# Nanobody design against a HicB family antitoxin

The target was a type II toxin-antitoxin system HicB family antitoxin from Alphaproteobacteria.

Target sequence: MKIEYAAKFAADEDGRIVVTFRDFPEAVTDGADMDEARKEAVDLLDSTLMFRMRYREDIPAPSKSHKGEELVVPDASVAVKIALYIAMRRGNITAAELSRRLGVDNREIQRILNPHHATKTERMDKAIKATGSRAIIELQPA

Starting nanobody, numbered sequentially along the chain: EVQLVESGGGLVQAGGSLRLSCVASGIILEESEMAWYRQPPGNERDWVATIKGRVKLLADSVKGRFTVSRDNAKNTLYLQMNSLEPEDTATYYCWDANNDIWGQGTLVTVSS

The two are predicted to dock like this:
Amino acid sequence: MKIEYAAKFAADEDGRIVVTFRDFPEAVTDGADMDEARKEAVDLLDSTLMFRMRYREDIPAPSKSHKGEELVVPDASVAVKIALYIAMRRGNITAAELSRRLGVDNREIQRILNPHHATKTERMDKAIKATGSRAIIELQPA
Amino acid sequence: EVQLVESGGGLVQAGGSLRLSCVASGIILEESEMAWYRQPPGNERDWVATIKGRVKLLADSVKGRFTVSRDNAKNTLYLQMNSLEPEDTATYYCWDANNDIWGQGTLVTVSS
Repeated sequence: MKIEYAAKFAADEDGRIVVTFRDFPEAVTDGADMDEARKEAVDLLDSTLMFRMRYREDIPAPSKSHKGEELVVPDASVAVKIALYIAMRRGNITAAELSRRLGVDNREIQRILNPHHATKTERMDKAIKATGSRAIIELQPA
Repeated sequence: EVQLVESGGGLVQAGGSLRLSCVASGIILEESEMAWYRQPPGNERDWVATIKGRVKLLADSVKGRFTVSRDNAKNTLYLQMNSLEPEDTATYYCWDANNDIWGQGTLVTVSS
């Protein structure tokens, strides 16, 4: 599963560019022009994914993009947290079970599972592997 | 000290509109992740809307009827509620996600 989602860009009556995601009907933002709207799209996706993780909501598989939509990738720190969350949901792995697999206490597991906490990449990789999953990093041209 | 004070609640007939305000002190709302929650009588608090910068998230049950916004000059968060239904009856709270601080709540009653 790739953690990238199609964003729709549409001008409103005031000339601002409204950004939405078909996969996240709750989410909306805007920018003054396309350059700002693209930056806002990343912030929107980051916030939406982190919100769904915080409240234990499902993260849908990405829909295929339609003509005129652009694929948006969350910031890497958000993507890693979301990857762990998805792997835990797919494996029905609780925080307590992950804590046992990692050999960490309750405070540490809560930090790992907090999307707003800066957890070191090595620790996130270990956590994802403890779910039986591996993260793959793909480099694409901008 | 962070304080959040909600106002604007009251009695309104179904189909009506109401605007809630949340005046904040001790934080800058523009830099904060803020939310509206509601607690229907005898039930748990339900998420309604979130705002962070220009990003807005709205619960499916209120999308198209409610709008969340912020006035940075007044450091005030708003919830505009249109097409109100009896199911919208609840105490509405604003919440600062960054500090985990709640306001006291404002009661909205929607009559048939």

Every structure described here, and every gain, loss or lack of change in binding, was computed rather than measured.

## Step 1: Arg54 to Asn and Leu57 to Trp

Changing binder Arg54 to Asn and Leu57 to Trp, both in CDR2, was predicted to weaken binding greatly. In the starting design, our first reference, Arg54 formed a salt bridge with target Asp30, while Leu57 lay against target Glu26, Ala27, Thr48 and Phe51. The variant had no reliable pose. Lost charge, added bulk or both could have been responsible.

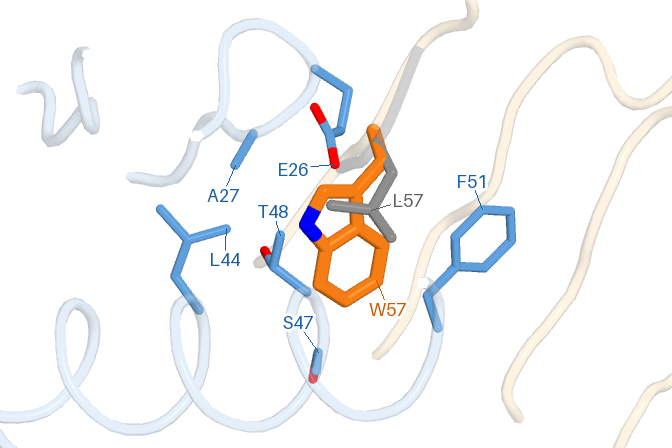
Leu57 to Trp, overlaid on the reference pose near target Ala27, Thr48 and Phe51, with the old side chain gray, the new one orange and target residues blue. The close-ups each come from a single predicted structure, whose polar contacts are dashed; a bond that most other predictions lack is treated as absent in the text.

## Step 2: Leu57 to Ile

Binder Leu57 to Ile, on its own, was predicted to impair binding severely. Leucine's contacts gave way to an uncertain placement of the nanobody. Isoleucine is just as large and hydrophobic but branches nearer the backbone, suggesting that shape mattered here.

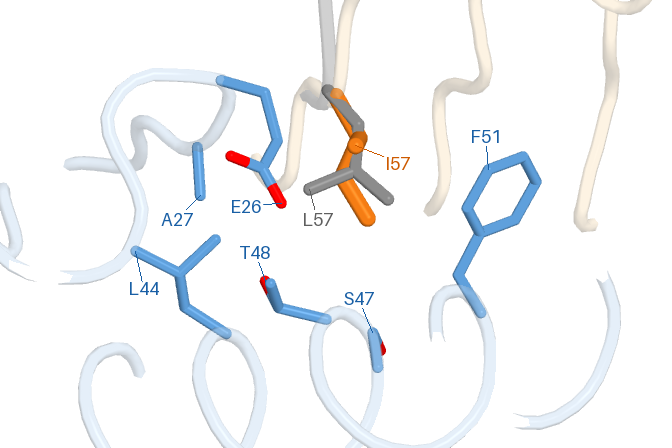
Leu57 to Ile beside target Glu26, Ala27, Thr48 and Phe51.

## Step 3: Lys56 to Arg

Replacing binder Lys56 with Arg was predicted to strengthen binding. Both residues made a main-chain hydrogen bond with Val28 in a target strand, but arginine added a salt bridge to target Asp30. Its longer reach and broad guanidinium group probably suited that carboxylate better. This design became the reference.

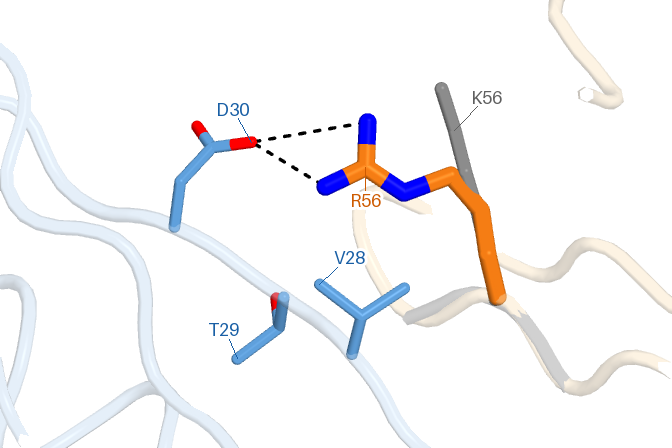
Lys56 to Arg beside target Val28, Thr29 and Asp30.

## Step 4: Leu57 to Gly and Leu58 to Gly

With binder Leu57 and Leu58 both changed to Gly, binding was predicted to weaken sharply. Leu57 had supplied nonpolar packing, and Leu58 a main-chain hydrogen bond to target Glu26. No dependable complex emerged, plausibly because two glycines removed that packing and loosened the backbone.

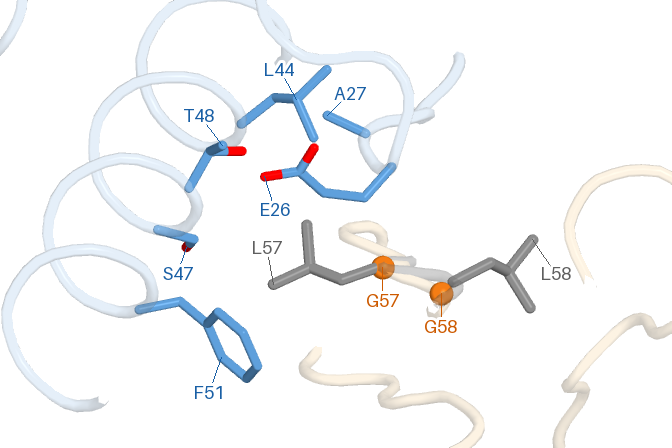
Leu57 to Gly and Leu58 to Gly, overlaid on the reference pose near target Glu26, Ala27, Thr48 and Phe51.

## Step 5: Arg56 to Val

Binder Arg56 to Val was predicted to impair binding heavily. The pose became too uncertain to assign contacts. Valine can still make main-chain hydrogen bonds but offers target Asp30 no charge. Since lysine had also supported a pose, the position seemed to prefer a long, positive side chain.

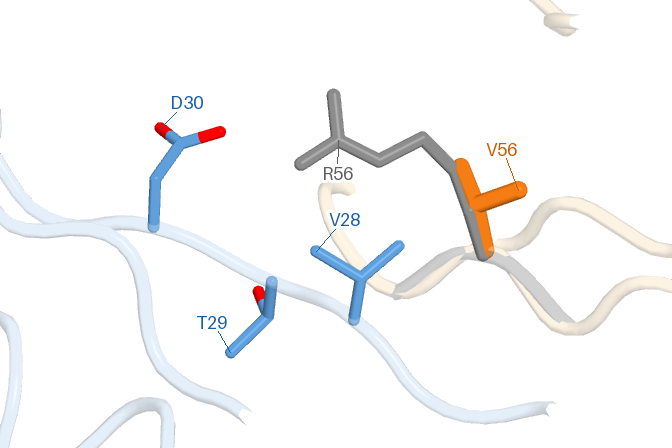
Arg56 to Val, overlaid on the reference pose near target Val28, Thr29 and Asp30.

## Step 6: Arg54 to Gln

Swapping binder Arg54 for Gln was predicted to weaken binding substantially. Glutamine kept the backbone hydrogen bond to target Thr29 and touched target Glu40, but a neutral hydrogen bond replaced the salt bridge to target Asp30. Binder Glu33 also lost its salt bridge with the target's own Arg54. Positive charge at binder position 54 was apparently worth having despite the like charge of target Arg16 nearby.

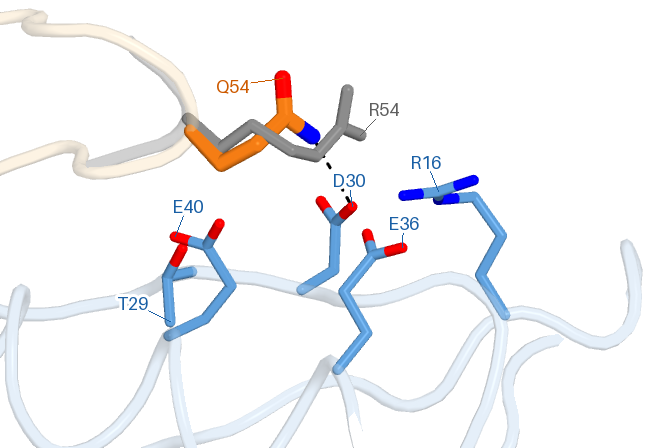
Arg54 to Gln among target Arg16, Thr29, Asp30 and Glu40.

## Step 7: Arg54 to Tyr and Arg56 to Tyr

Tyrosines in place of binder Arg54 and Arg56 were predicted to impair binding drastically. Both arginines had paired with target Asp30, and the variant could not be placed with confidence. Leaving that carboxylate without either positive partner was a likely cause, though the rings may also have fitted poorly.

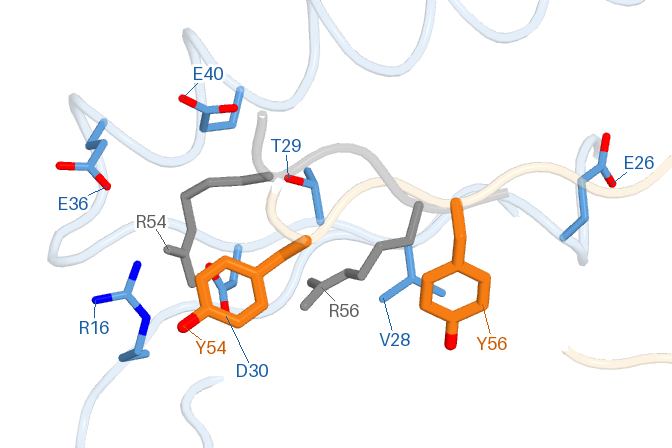
Arg54 to Tyr and Arg56 to Tyr near target Arg16, Val28, Asp30 and Glu40.

## Step 8: Thr50 to Asn and Leu57 to Ile

Combining binder Thr50 to Asn with Leu57 to Ile was predicted to weaken binding greatly. Position 50 only grazed target Phe51, before and after. Ile57 still met target Glu26 and Phe51, but traded Ala27 and Thr48 for Ser47.

Binder Arg54 gained packing against target Arg16 and Asp30, while the Glu33 salt bridge disappeared, as did a hydrogen bond from binder Lys63 to the backbone of target Pro25. Given step 2, isoleucine was the likelier culprit.

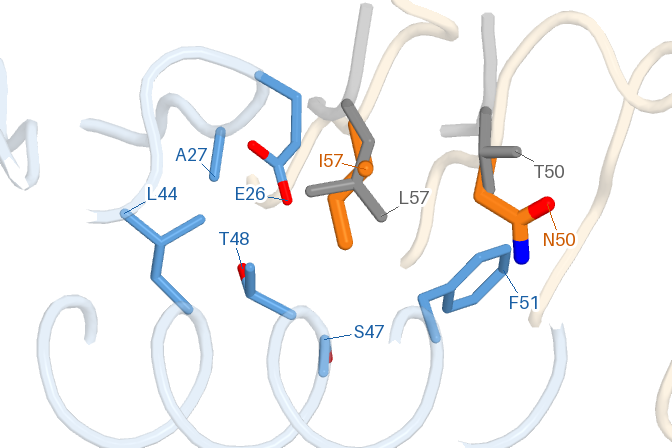
Leu57 to Ile and Thr50 to Asn near target Ala27, Ser47, Thr48 and Phe51.

## Step 9: Val55 to Pro

Binding was predicted to weaken when binder Val55 became Pro. Both side chains rested against Asp43 and Leu44 on a target helix, so the contacts did not explain the loss. Proline's restricted backbone may have strained CDR2.

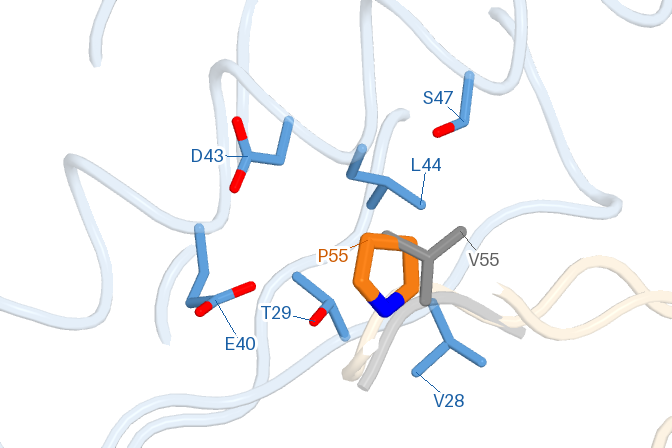
Val55 to Pro beside target Asp43, Leu44 and Ser47.

## Step 10: Leu58 to Ile and Ala97 to Tyr

Binder Leu58 to Ile together with Ala97 to Tyr was predicted to improve binding. Ile58 preserved the main-chain hydrogen bond to target Glu26. In CDR3, where alanine had made no lasting contact, Tyr97 lay against target Arg54. Aromatic rings pack well on arginine, which offered a plausible explanation, but neither change was tested alone. Both were carried into the new reference.

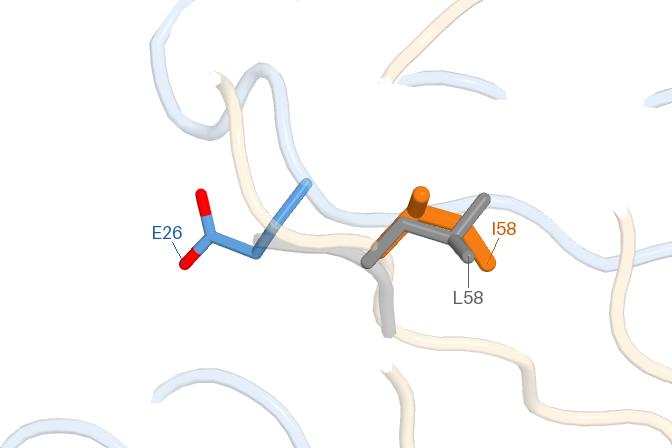
Leu58 to Ile beside target Glu26.

## Step 11: Ile58 to Ser

Binder Ile58 to Ser was predicted to leave binding essentially unchanged. The main-chain bond to target Glu26 survived, although binder Leu57 lost touch with target Thr48. Position 58 seemed to work mainly through its backbone. The reference kept isoleucine.

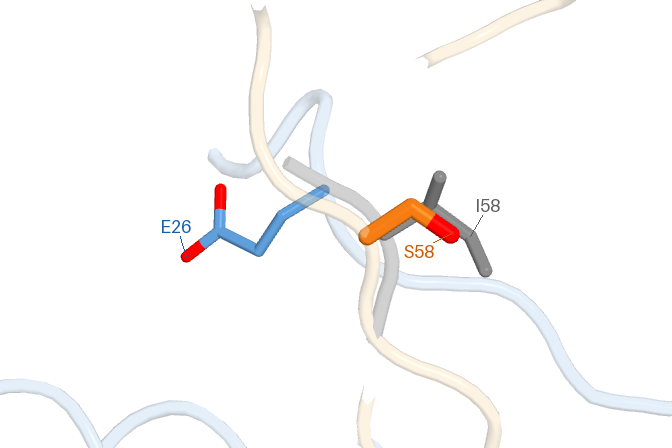
Ile58 to Ser beside target Glu26.

## Step 12: Arg54 to Tyr and Ile58 to Phe

Pairing binder Arg54 to Tyr with Ile58 to Phe was predicted to impair binding. Tyr54 retained the contacts with target Thr29 and Glu40 but lost those with Asp30. Phe58 kept the bond to target Glu26 and added packing on Val28. The missing salt bridge probably outweighed that addition, though the two effects were not separated.

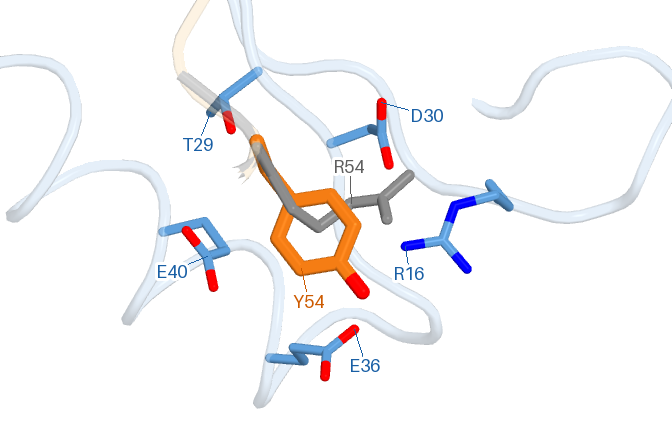
Arg54 to Tyr among target Arg16, Thr29, Asp30 and Glu40.

## Step 13: Val55 to His

Histidine in place of binder Val55 was predicted to weaken binding markedly. In this reference, valine touched target Asp43, Leu44 and Ser47. Histidine lost Ser47 but reached target Thr29 and hydrogen-bonded to Glu40, while binder Leu57 came away from target Ala27 and Thr48. The larger, polar ring may have won its new contacts by unseating the loop.

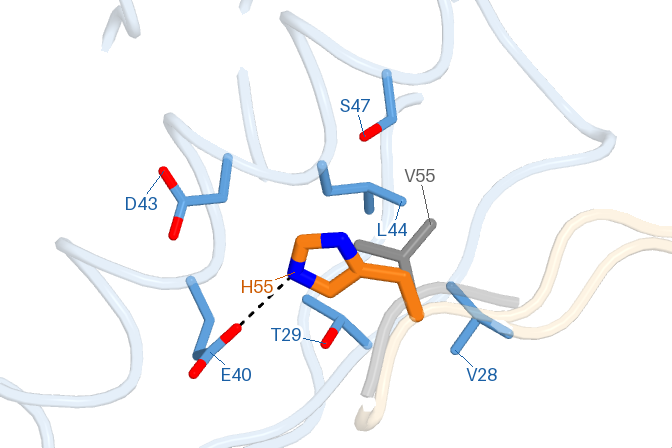
Val55 to His among target Thr29, Glu40, Asp43 and Leu44.

## Step 14: Leu57 to Pro

Changing binder Leu57 to Pro was predicted to impair binding severely, and no trustworthy pose remained. Proline probably could not fill leucine's place against target Thr48 and Phe51, and may have distorted the backbone between two residues hydrogen-bonded to the target.

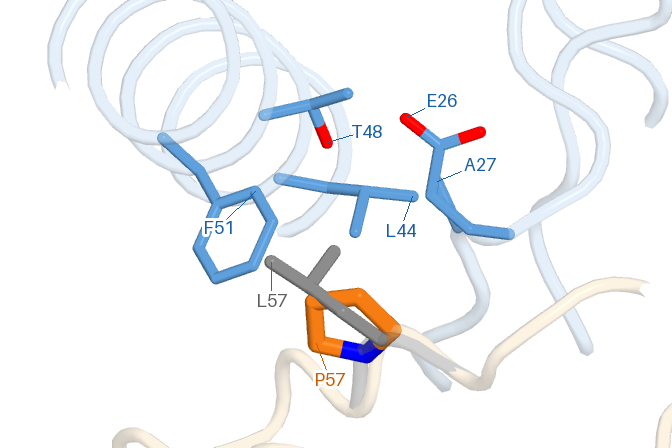
Leu57 to Pro, overlaid on the reference pose near target Glu26, Ala27, Thr48 and Phe51.

## Step 15: Arg54 to Gln and Leu57 to Met

Binder Arg54 to Gln with Leu57 to Met was predicted to weaken binding greatly. Gln54 again offered target Asp30 a hydrogen bond instead of a salt bridge. Met57 kept target Glu26, Thr48 and Phe51 but missed Ala27. Glutamine alone had been very costly in step 6, so methionine's share was unclear.

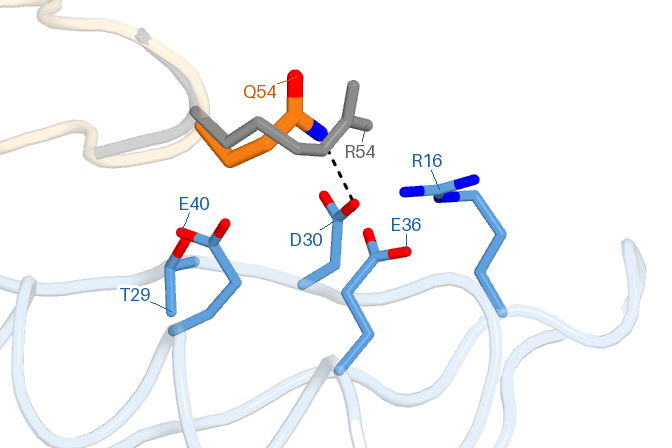
Arg54 to Gln among target Arg16, Thr29, Asp30 and Glu40.

## The final design

The best design came from step 10 and carried Lys56 to Arg, Leu58 to Ile and Ala97 to Tyr. It was predicted to bind much more strongly than the start, with a confidently modelled interface.

Final sequence: EVQLVESGGGLVQAGGSLRLSCVASGIILEESEMAWYRQPPGNERDWVATIKGRVRLIADSVKGRFTVSRDNAKNTLYLQMNSLEPEDTATYYCWDYNNDIWGQGTLVTVSS

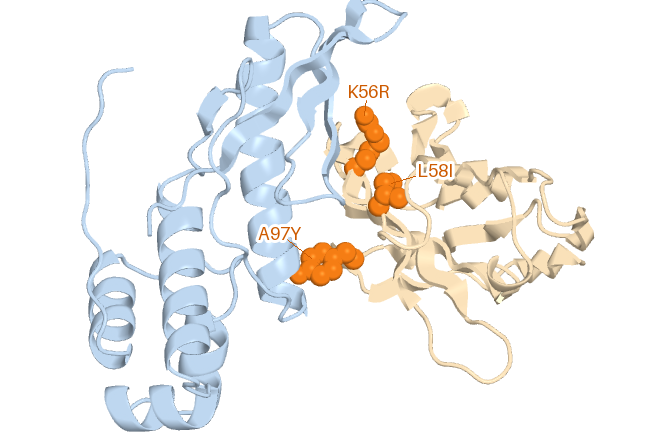
The final complex, with the target pale blue, the binder pale orange and side chains that differ from the start as orange spheres.

## What the predictions favored

Binder positions 54 to 58 carried the interface. The predictions favored arginine at both 54 and 56, paired with target Asp30; compact, nonpolar valine at 55, against target Asp43 and Leu44; and leucine at 57, against target Ala27, Thr48 and Phe51. Main-chain bonds from 56 and 58 to target Val28 and Glu26 aligned the segment, and 58 tolerated either isoleucine or serine.

Around this core, binder Trp47 lay on target Phe51 and Lys63 on target Pro25. Binder Glu33 and Tyr97 both engaged target Arg54, although the tyrosine's benefit was never isolated.

The predictions argued against neutral residues at 54 or 56, proline or histidine at 55, and reshaping Leu57, even to isoleucine. Added contacts looked most promising when they left the existing charge pairs and packing intact.